# Substitutions in a minibinder against a Pseudomonadota methyltransferase family protein

Target, a methyltransferase family protein from Pseudomonadota: MAWKVDDVTVAELPECGFEVWHDRAVFHFFTGQTERNAYVRAAQRAIKPGGFIIMATFAEDGPTQCSGLPVVRYGEVSLQRELGDQFDLVEHERESHQTPFGTNQEFFYAVFRRRAS

Starting minibinder, 92 residues: HNILLPLKKNGRNVLFVIFFSKDGKFSNYERSQAILSNMFEALLEFFGDLKEAVEVLAEILKAADPNARVELDEDGTVTVYDGDEKYVIYRQ

Modelled complex:
């Protein structure tokens, strides 16, 4: 299994190399607009037309920090806005996740489809 | 910095984007139960199997720190050890 440590906003990933882009609680650490824009460009380039983003972030009523780091919280409208018009929301749901110490974190899960053209 | 993990499942290429650290060094990042739990939960969601998720997490952590260990207990509890530090990162 060939993995690497890199900055996703500048990483060289294969163009149209993936059917699925899976992100659990990573995108919400990008609190600057420039970084989010770079993230979205990387995903657009690397995902095949018709492919998917599966993403989980803290929900809009969830925690404002993760491990002491600030996050941006998302819902249906706000995440769609950040991903832009090349991705269409397909599914979404809210889920309360219980940590190993019994605390609850409210998550927003979404599936977006990269437009075919 | 992120771990960029390409996996193949059911003939599909899947890229996992996993948070790793601010500076690209695992030992210099705020290692916490929450960050380690998030890495594990992402792997568990993909594999659907505790043992496989533990094995992959162990591989990733050993590449960053050869002294790190990941243990899966009989009750489904997953613990990361880093020297004297202990992080319970998942409970069934």
């Amino acid at each position: 299994m060939a993995w690497k440590v890199d900055d996703v906003t500048v990483a060289e990933l294969p163009e149209c190399g993936f059917e699925v882009w899976h992100d659990r609680a990573v995108f919400h650490f990008f609190t600057g607009q420039t970084e989010r824009n770079a993230y979205v460009r990387a995903a657009q380039r690397a995902i095949k037309p018709g492919g998917f983003i599966i993403m989980a972030t803290f929900a809009e009523d969830g925690p404002t920090q993760c491990s002491g780091l600030p996050v941006v919280r998302y819902g249906e409208v706000s995440l769609q806005r950040e991903l832009g018009d090349q991705f269409d929301l397909v599914e979404h749901e809210r889920e309360s996740h219980q940590t190993p110490f019994g605390t609850n974190q409210e998550f927003f899960y979404a599936v977006f489809r990269r437009r075919a053209s | 910095h992120n771990i960029l993990l390409p996996l193949k499942k059911n003939g599909r290429n899947v890229l996992f984007v996993i948070f790793f650290s601010k500076d690209g060094k695992f030992s210099n990042y705020e290692r916490s139960q929450a960050i380690l739990s998030n890495m594990f939960e992402a792997l568990l969601e993909f594999f659907g199997d505790l043992k496989e998720a533990v094995e992959v997490l162990a591989e990733i952590l050993k590449a960053a720190d050869p002294n790190a260990r990941v243990e899966l207990d009989e009750d489904g509890t997953v613990t990361v050890y880093d020297g004297d530090e202990k992080y319970v990162i998942y409970r069934q």

The site centered on two target strands. Binder strand 1 paired with the one carrying W3 and K4, and binder strand 2 with the one running from V20 to R24. Binder helix 1 reached the target's R24, S67, H97 and F101, while helix 2 covered its M1 and W3.

All structures and binding effects here were model predictions, and experiments might show something different. Each mutant was built on and compared with the template, meaning the best design up to that point.

## The helix 1 rim and the paired strands

When E30F/Y90R was introduced into the starting template, predicted binding declined. Binder E30, in helix 1, had only grazed target S67, and Y90, in strand 5, had grazed target P100. The mutant could not be placed reliably, and such faint original contacts did not explain why.

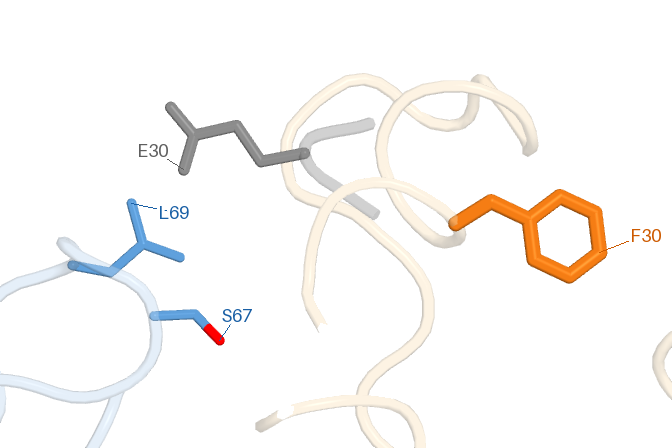
E30F near target S67 and L69, laid onto the earlier pose, with the old side chain gray, the new one orange and target residues blue. Each close-up shows one of several predicted models, with close polar atoms joined by dashes; a bond that most other predictions lack is treated as absent in the text.

When it came to N13D/F16L, both in strand 2, modelled binding got better, and this became the template. D13 kept the backbone pairing with target E19 and V20, but lost a hydrogen bond to target G17 and put a negative charge near that E19. L16 lay against target H22, as the phenylalanine had. Helix 1 traded some contacts, with E41 gaining a hydrogen bond to target H97. The smaller leucine may have let the binder settle differently, though neither substitution was tested alone.

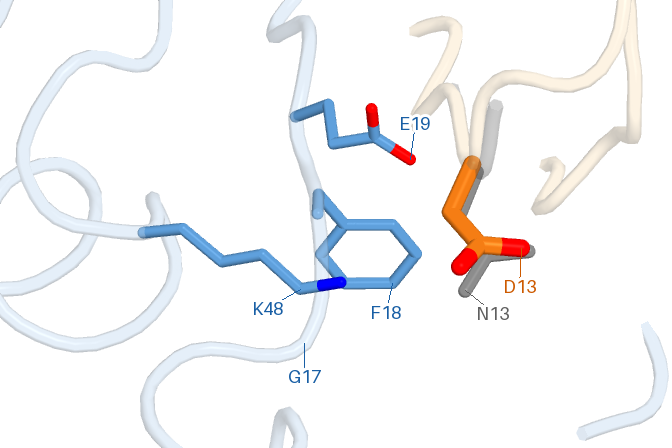
N13D beside target G17, F18, E19 and K48.

Applied to the template, L4R/I89V strongly disfavored predicted binding. Binder L4 had paired its backbone with target K4 and rested against K4 and V8, whereas I89 had hardly reached target P100. No dependable pose emerged. Arginine plausibly suited neither the nonpolar valine nor the positive lysine.

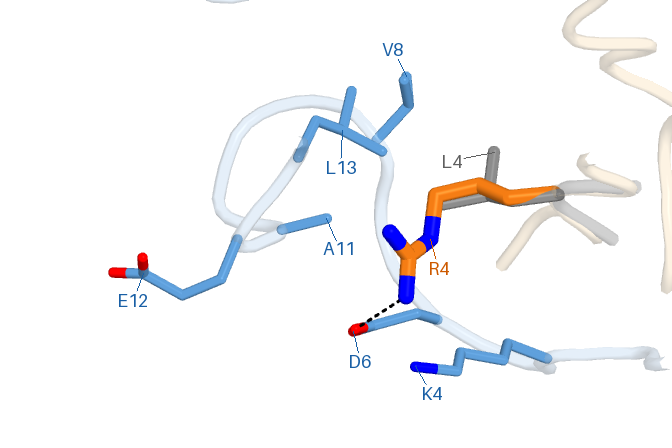
L4R among target K4, D6, V8, A11 and L13.

Once S37Q/E59D was in the sequence, expected affinity was about unchanged, so the template stayed. The longer Q37, in helix 1, made fuller contact with target F101, while position 59, in helix 2, only brushed target W3 with either acid. Extra contact at the rim brought no evident gain.

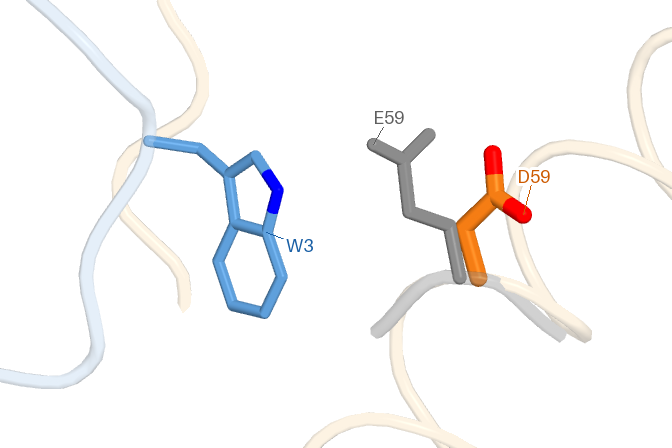
E59D next to target W3.

Computed for N2F/N38H: weaker binding. In strand 1, F2 kept the backbone pairing with target D6 and reached V26 and F30, but gave up asparagine's hydrogen bond to the backbone of target V8. In helix 1, H38 replaced glancing contacts with a hydrogen bond to target A25 and contact with F29, while binder E41 lost its bond to H97. The added surface apparently did not repay the lost polar contacts.

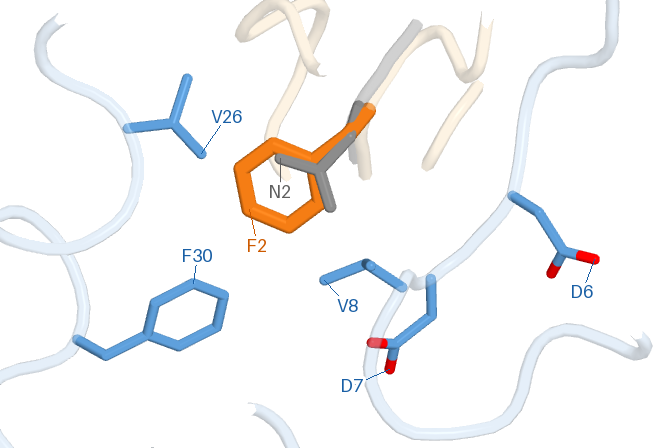
N2F with target D6, D7, V8, V26 and F30.

## Around target W3, F18 and S67

When I3V/F19E was introduced, predicted binding improved, and the mutant became the template. In strand 1, V3 drew back from target W3 and V5. In strand 2, the binder's new E19 left target L69, stayed against F29 and hydrogen-bonded to S67, which phenylalanine could not do. Binder N38 also bonded to S67, and binder E59 to W3, although A34 and E41 lost their hydrogen bonds. A polar partner for the serine was one plausible benefit.

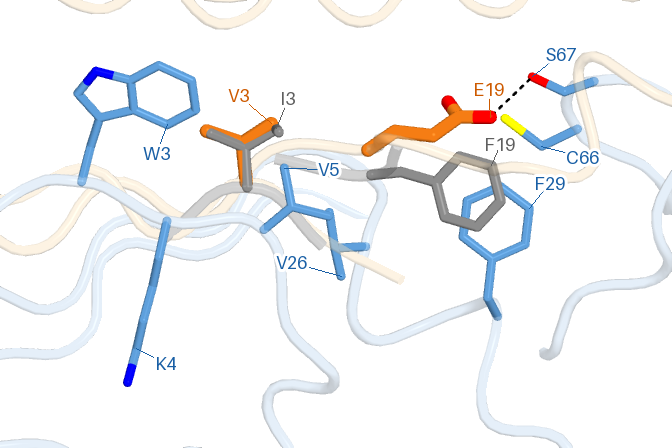
F19E and I3V with target W3, V5, F29 and S67.

As for V3I/E59K, modelled binding got worse. Restoring isoleucine restored contact with target W3, but K59 lost the hydrogen bond to that tryptophan and scarcely touched it. Lysine cannot accept a bond from the indole NH, which could explain the decline, although the reversal at position 3 may also have contributed.

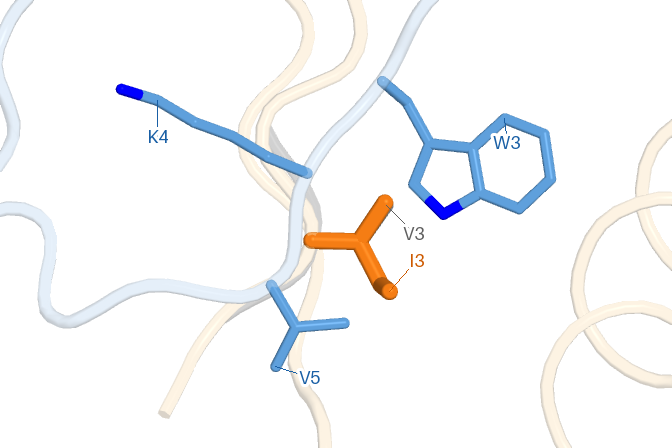
V3I beside target W3, K4 and V5.

Applied to the template, L15W/E45S was predicted to disfavor binding heavily, and the complex had no trustworthy pose. Binder L15, in strand 2, had nestled among target L13, F18 and W21. Binder E45, in helix 1, had made a salt bridge with target R24 and a hydrogen bond to Y109. Tryptophan was probably too bulky for its slot, and serine too short and uncharged to replace glutamate. Either could have sufficed.

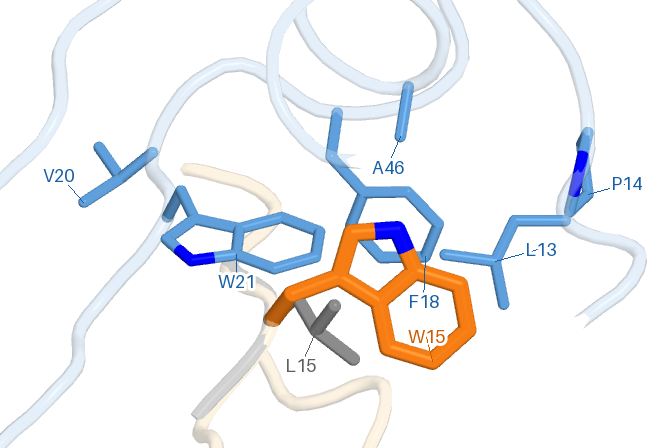
L15W among target L13, F18, V20 and W21.

Once P6F/S21F was in the sequence, predicted affinity was much higher, and this became the template. Binder P6, in strand 1, had touched target M1, A2, W3 and F18, but proline has no backbone NH to donate. F6 hydrogen-bonded to the backbone of A2, extending the pairing, and its contacts spread to K4 and L13. Binder loop position 21 had no steady target contact before or after. That pointed to F6, though an indirect effect of F21 remained possible.

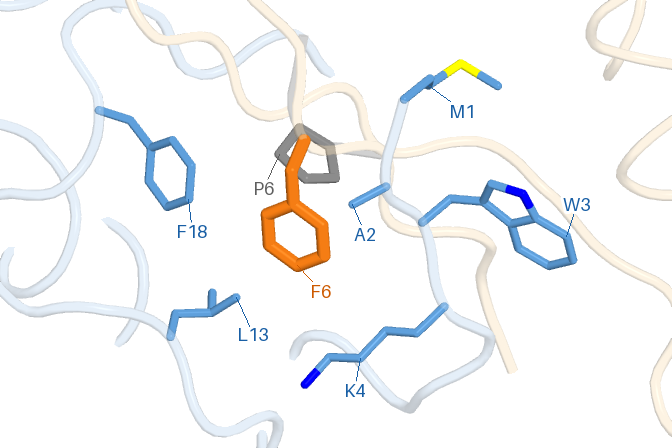
P6F with target A2, W3, K4, L13 and F18.

## Target H22, R24 and the strand edges

Computed for L16H/I35L: much weaker binding, with no reliable placement. Binder L16 had lain against target H22, while I35, in helix 1, had only skimmed target S67. Since leucine and phenylalanine had both been accommodated at 16, histidine's polarity seemed a likelier problem than its size.

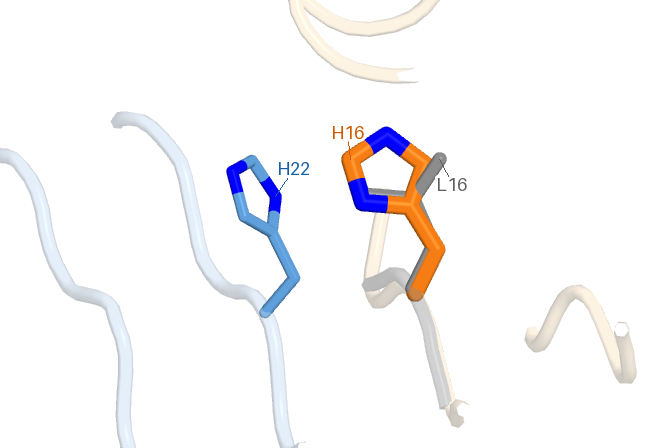
L16H facing target H22.

When L4P/V14T was introduced, predicted binding declined sharply. Binder P4 lost the backbone bonding to target K4 and the contact with V8, touching D6 instead, and binder F6 came away from W3 and K4. In strand 2, T14 still met target V20, though with a more polar side chain. Proline probably disrupted the pairing, consistent with what its removal had suggested at position 6.

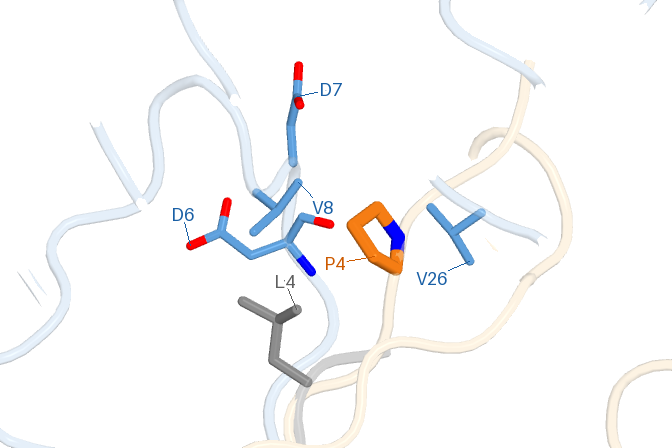
L4P near target D6, D7, V8 and V26, with the old binder laid onto the new pose.

With D13Y/E59Q, modelled binding got far worse, and the pose was uncertain. Binder D13 had paired with the backbone of target E19 and V20, and binder E59 had hydrogen-bonded to W3. Tyrosine may have crowded the strand edge, and glutamine is a weaker acceptor than glutamate, but the cause was unresolved.

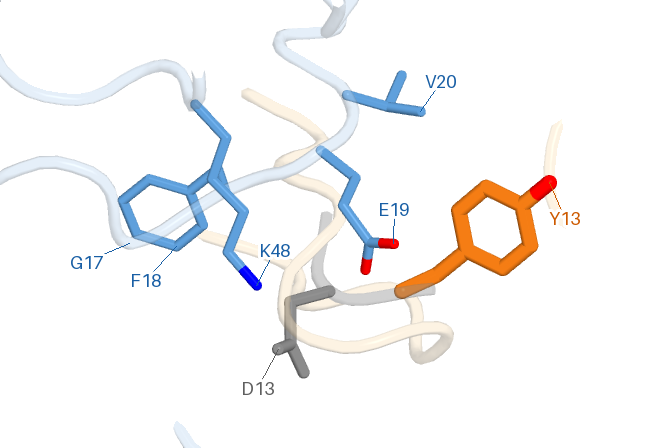
D13Y laid onto the earlier pose, beside target G17, F18, E19 and V20.

Applied to the template, D13N/Q33K was roughly neutral for predicted binding and was not kept. Binder N13 regained its hydrogen bond to target G17 and its contact with F18, and removed the like charge near target E19. In helix 1, K33 lost glutamine's contact with target F101. The effects may have cancelled, or both may have been small.

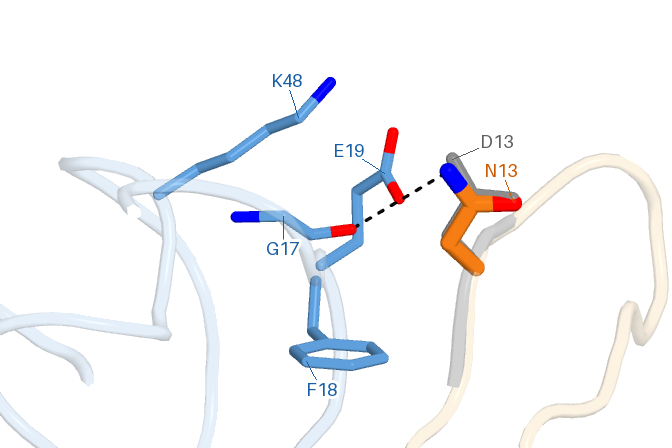
D13N beside target G17, F18, E19 and K48.

Once L16Q/E41R was in the sequence, expected affinity was much lower. Binder Q16 gained a hydrogen bond to target H22, and R41 gained one to H97, where glutamate had simply made contact. However, R41 brought positive charge close to target R24, and position 16 had again turned polar. Those costs presumably outweighed the new bonds.

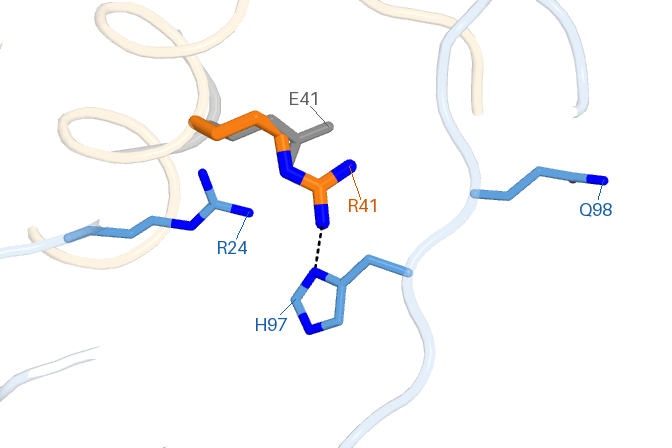
E41R near target R24, H97 and Q98.

## The sheet faces and the flanking helices

Computed for L4H/A42Y: much weaker binding. Binder H4 kept the backbone pairing and touched target V8, but lost leucine's side-chain contact with K4. In helix 1, Y42 reached beyond alanine's partner, target R24, to hydrogen-bond with H22. Meanwhile binder V3, F6 and L7 each lost contact with part of the target's N-terminal stretch, suggesting that one or both substitutions had unseated strand 1.

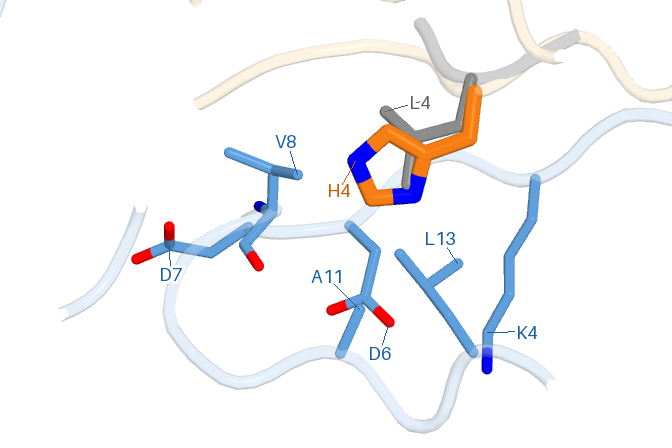
L4H among target K4, D6, V8, A11 and L13.

When L15A/A63L was introduced, predicted binding fell steeply. Binder A15 retained the backbone pairing and still touched target F18 and W21, but presumably filled that space poorly. In helix 2, L63 added target V5 to its contact with W3, while binder H1 and V3 lost their contacts with those residues. An underfilled slot and a crowded helix were both plausible.

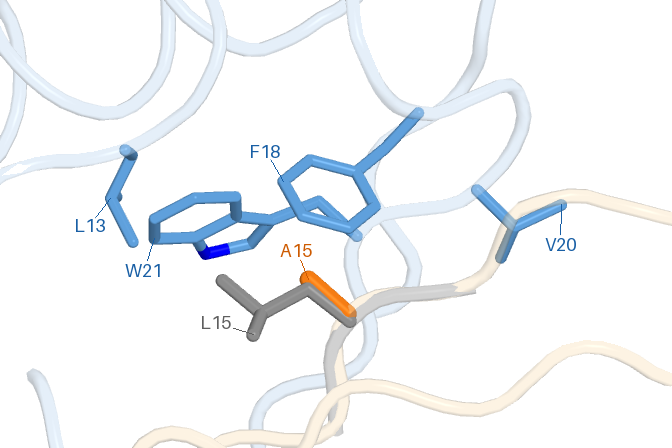
L15A among target L13, F18, V20 and W21.

When it came to R12M/N38D, modelled binding got much worse. In strand 2, M12 kept contact with target E19 and added V20, but removed a positive charge beside that acid. D38 kept the hydrogen bond to target S67, while the binder's own E19 lost its bond to the same serine. Two carboxylates may have been too many there.

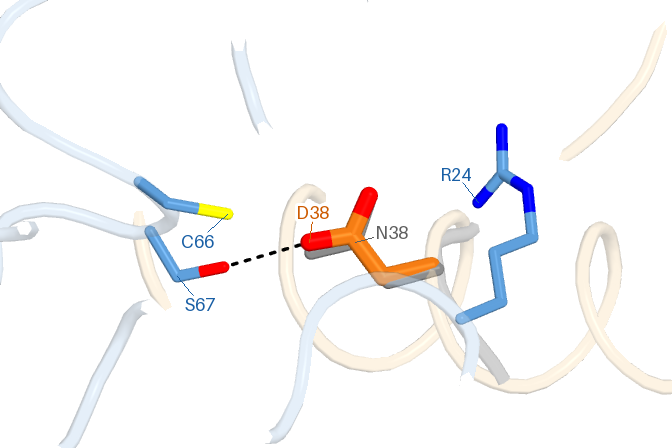
N38D with target R24, C66 and S67.

Applied to the template, L5E/V14I strongly disfavored predicted binding. Binder E5, in strand 1, still met target W3, and I14 still met V20, but binder N2 lost its hydrogen bond to target V8, and V3 and F6 lost contact with W3 and A2, respectively. Charge in place of leucine may have disturbed strand 1, although the larger I14 could not be excluded.

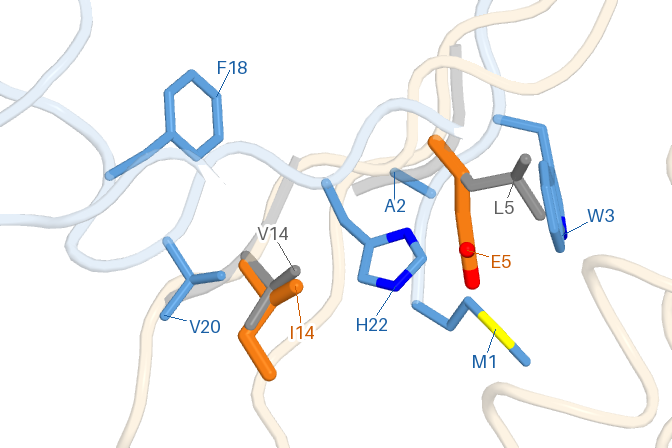
L5E and V14I with target M1, W3, F18 and V20.

## The whole interface

The best design was the P6F/S21F mutant, carrying I3V/P6F/N13D/F16L/F19E/S21F in all. Its modelled interface was confident, and its predicted binding was far better than the start's.

Final sequence: HNVLLFLKKNGRDVLLVIEFFKDGKFSNYERSQAILSNMFEALLEFFGDLKEAVEVLAEILKAADPNARVELDEDGTVTVYDGDEKYVIYRQ

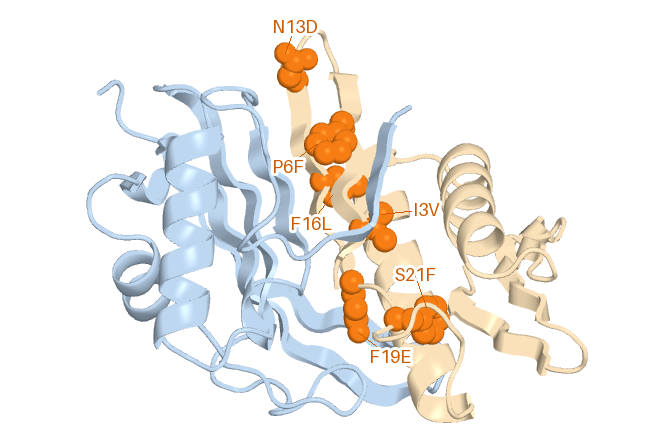
The final complex, with the target pale blue, the binder pale orange and side chains differing from the start as orange spheres.

Substitutions always came in pairs, so individual preferences remained inferences. Above all, the predictions favored unbroken backbone pairing: binder positions 2, 4 and 6 with target D6, K4 and A2, and binder 13, 15 and 17 with target E19 through H22. They favored well-fitted nonpolar side chains on those strands, namely leucine at 4, 5, 15 and 16, valine at 14, and phenylalanine at 6 against target L13 and F18. Position 13 took either asparagine or aspartate.

Around that core, the predictions favored specific polar partners: binder N2 for the backbone of target V8, E19 and N38 for target S67, E45 for R24 and Y109, and E59 for W3. They argued against proline at 4 or 6, much larger or smaller residues at 15, polar residues at 16, positive charge beside target R24, and added bulk at 42 or 63. New contacts often accompanied weaker predicted binding, particularly when strand 1 lost some of its existing ones.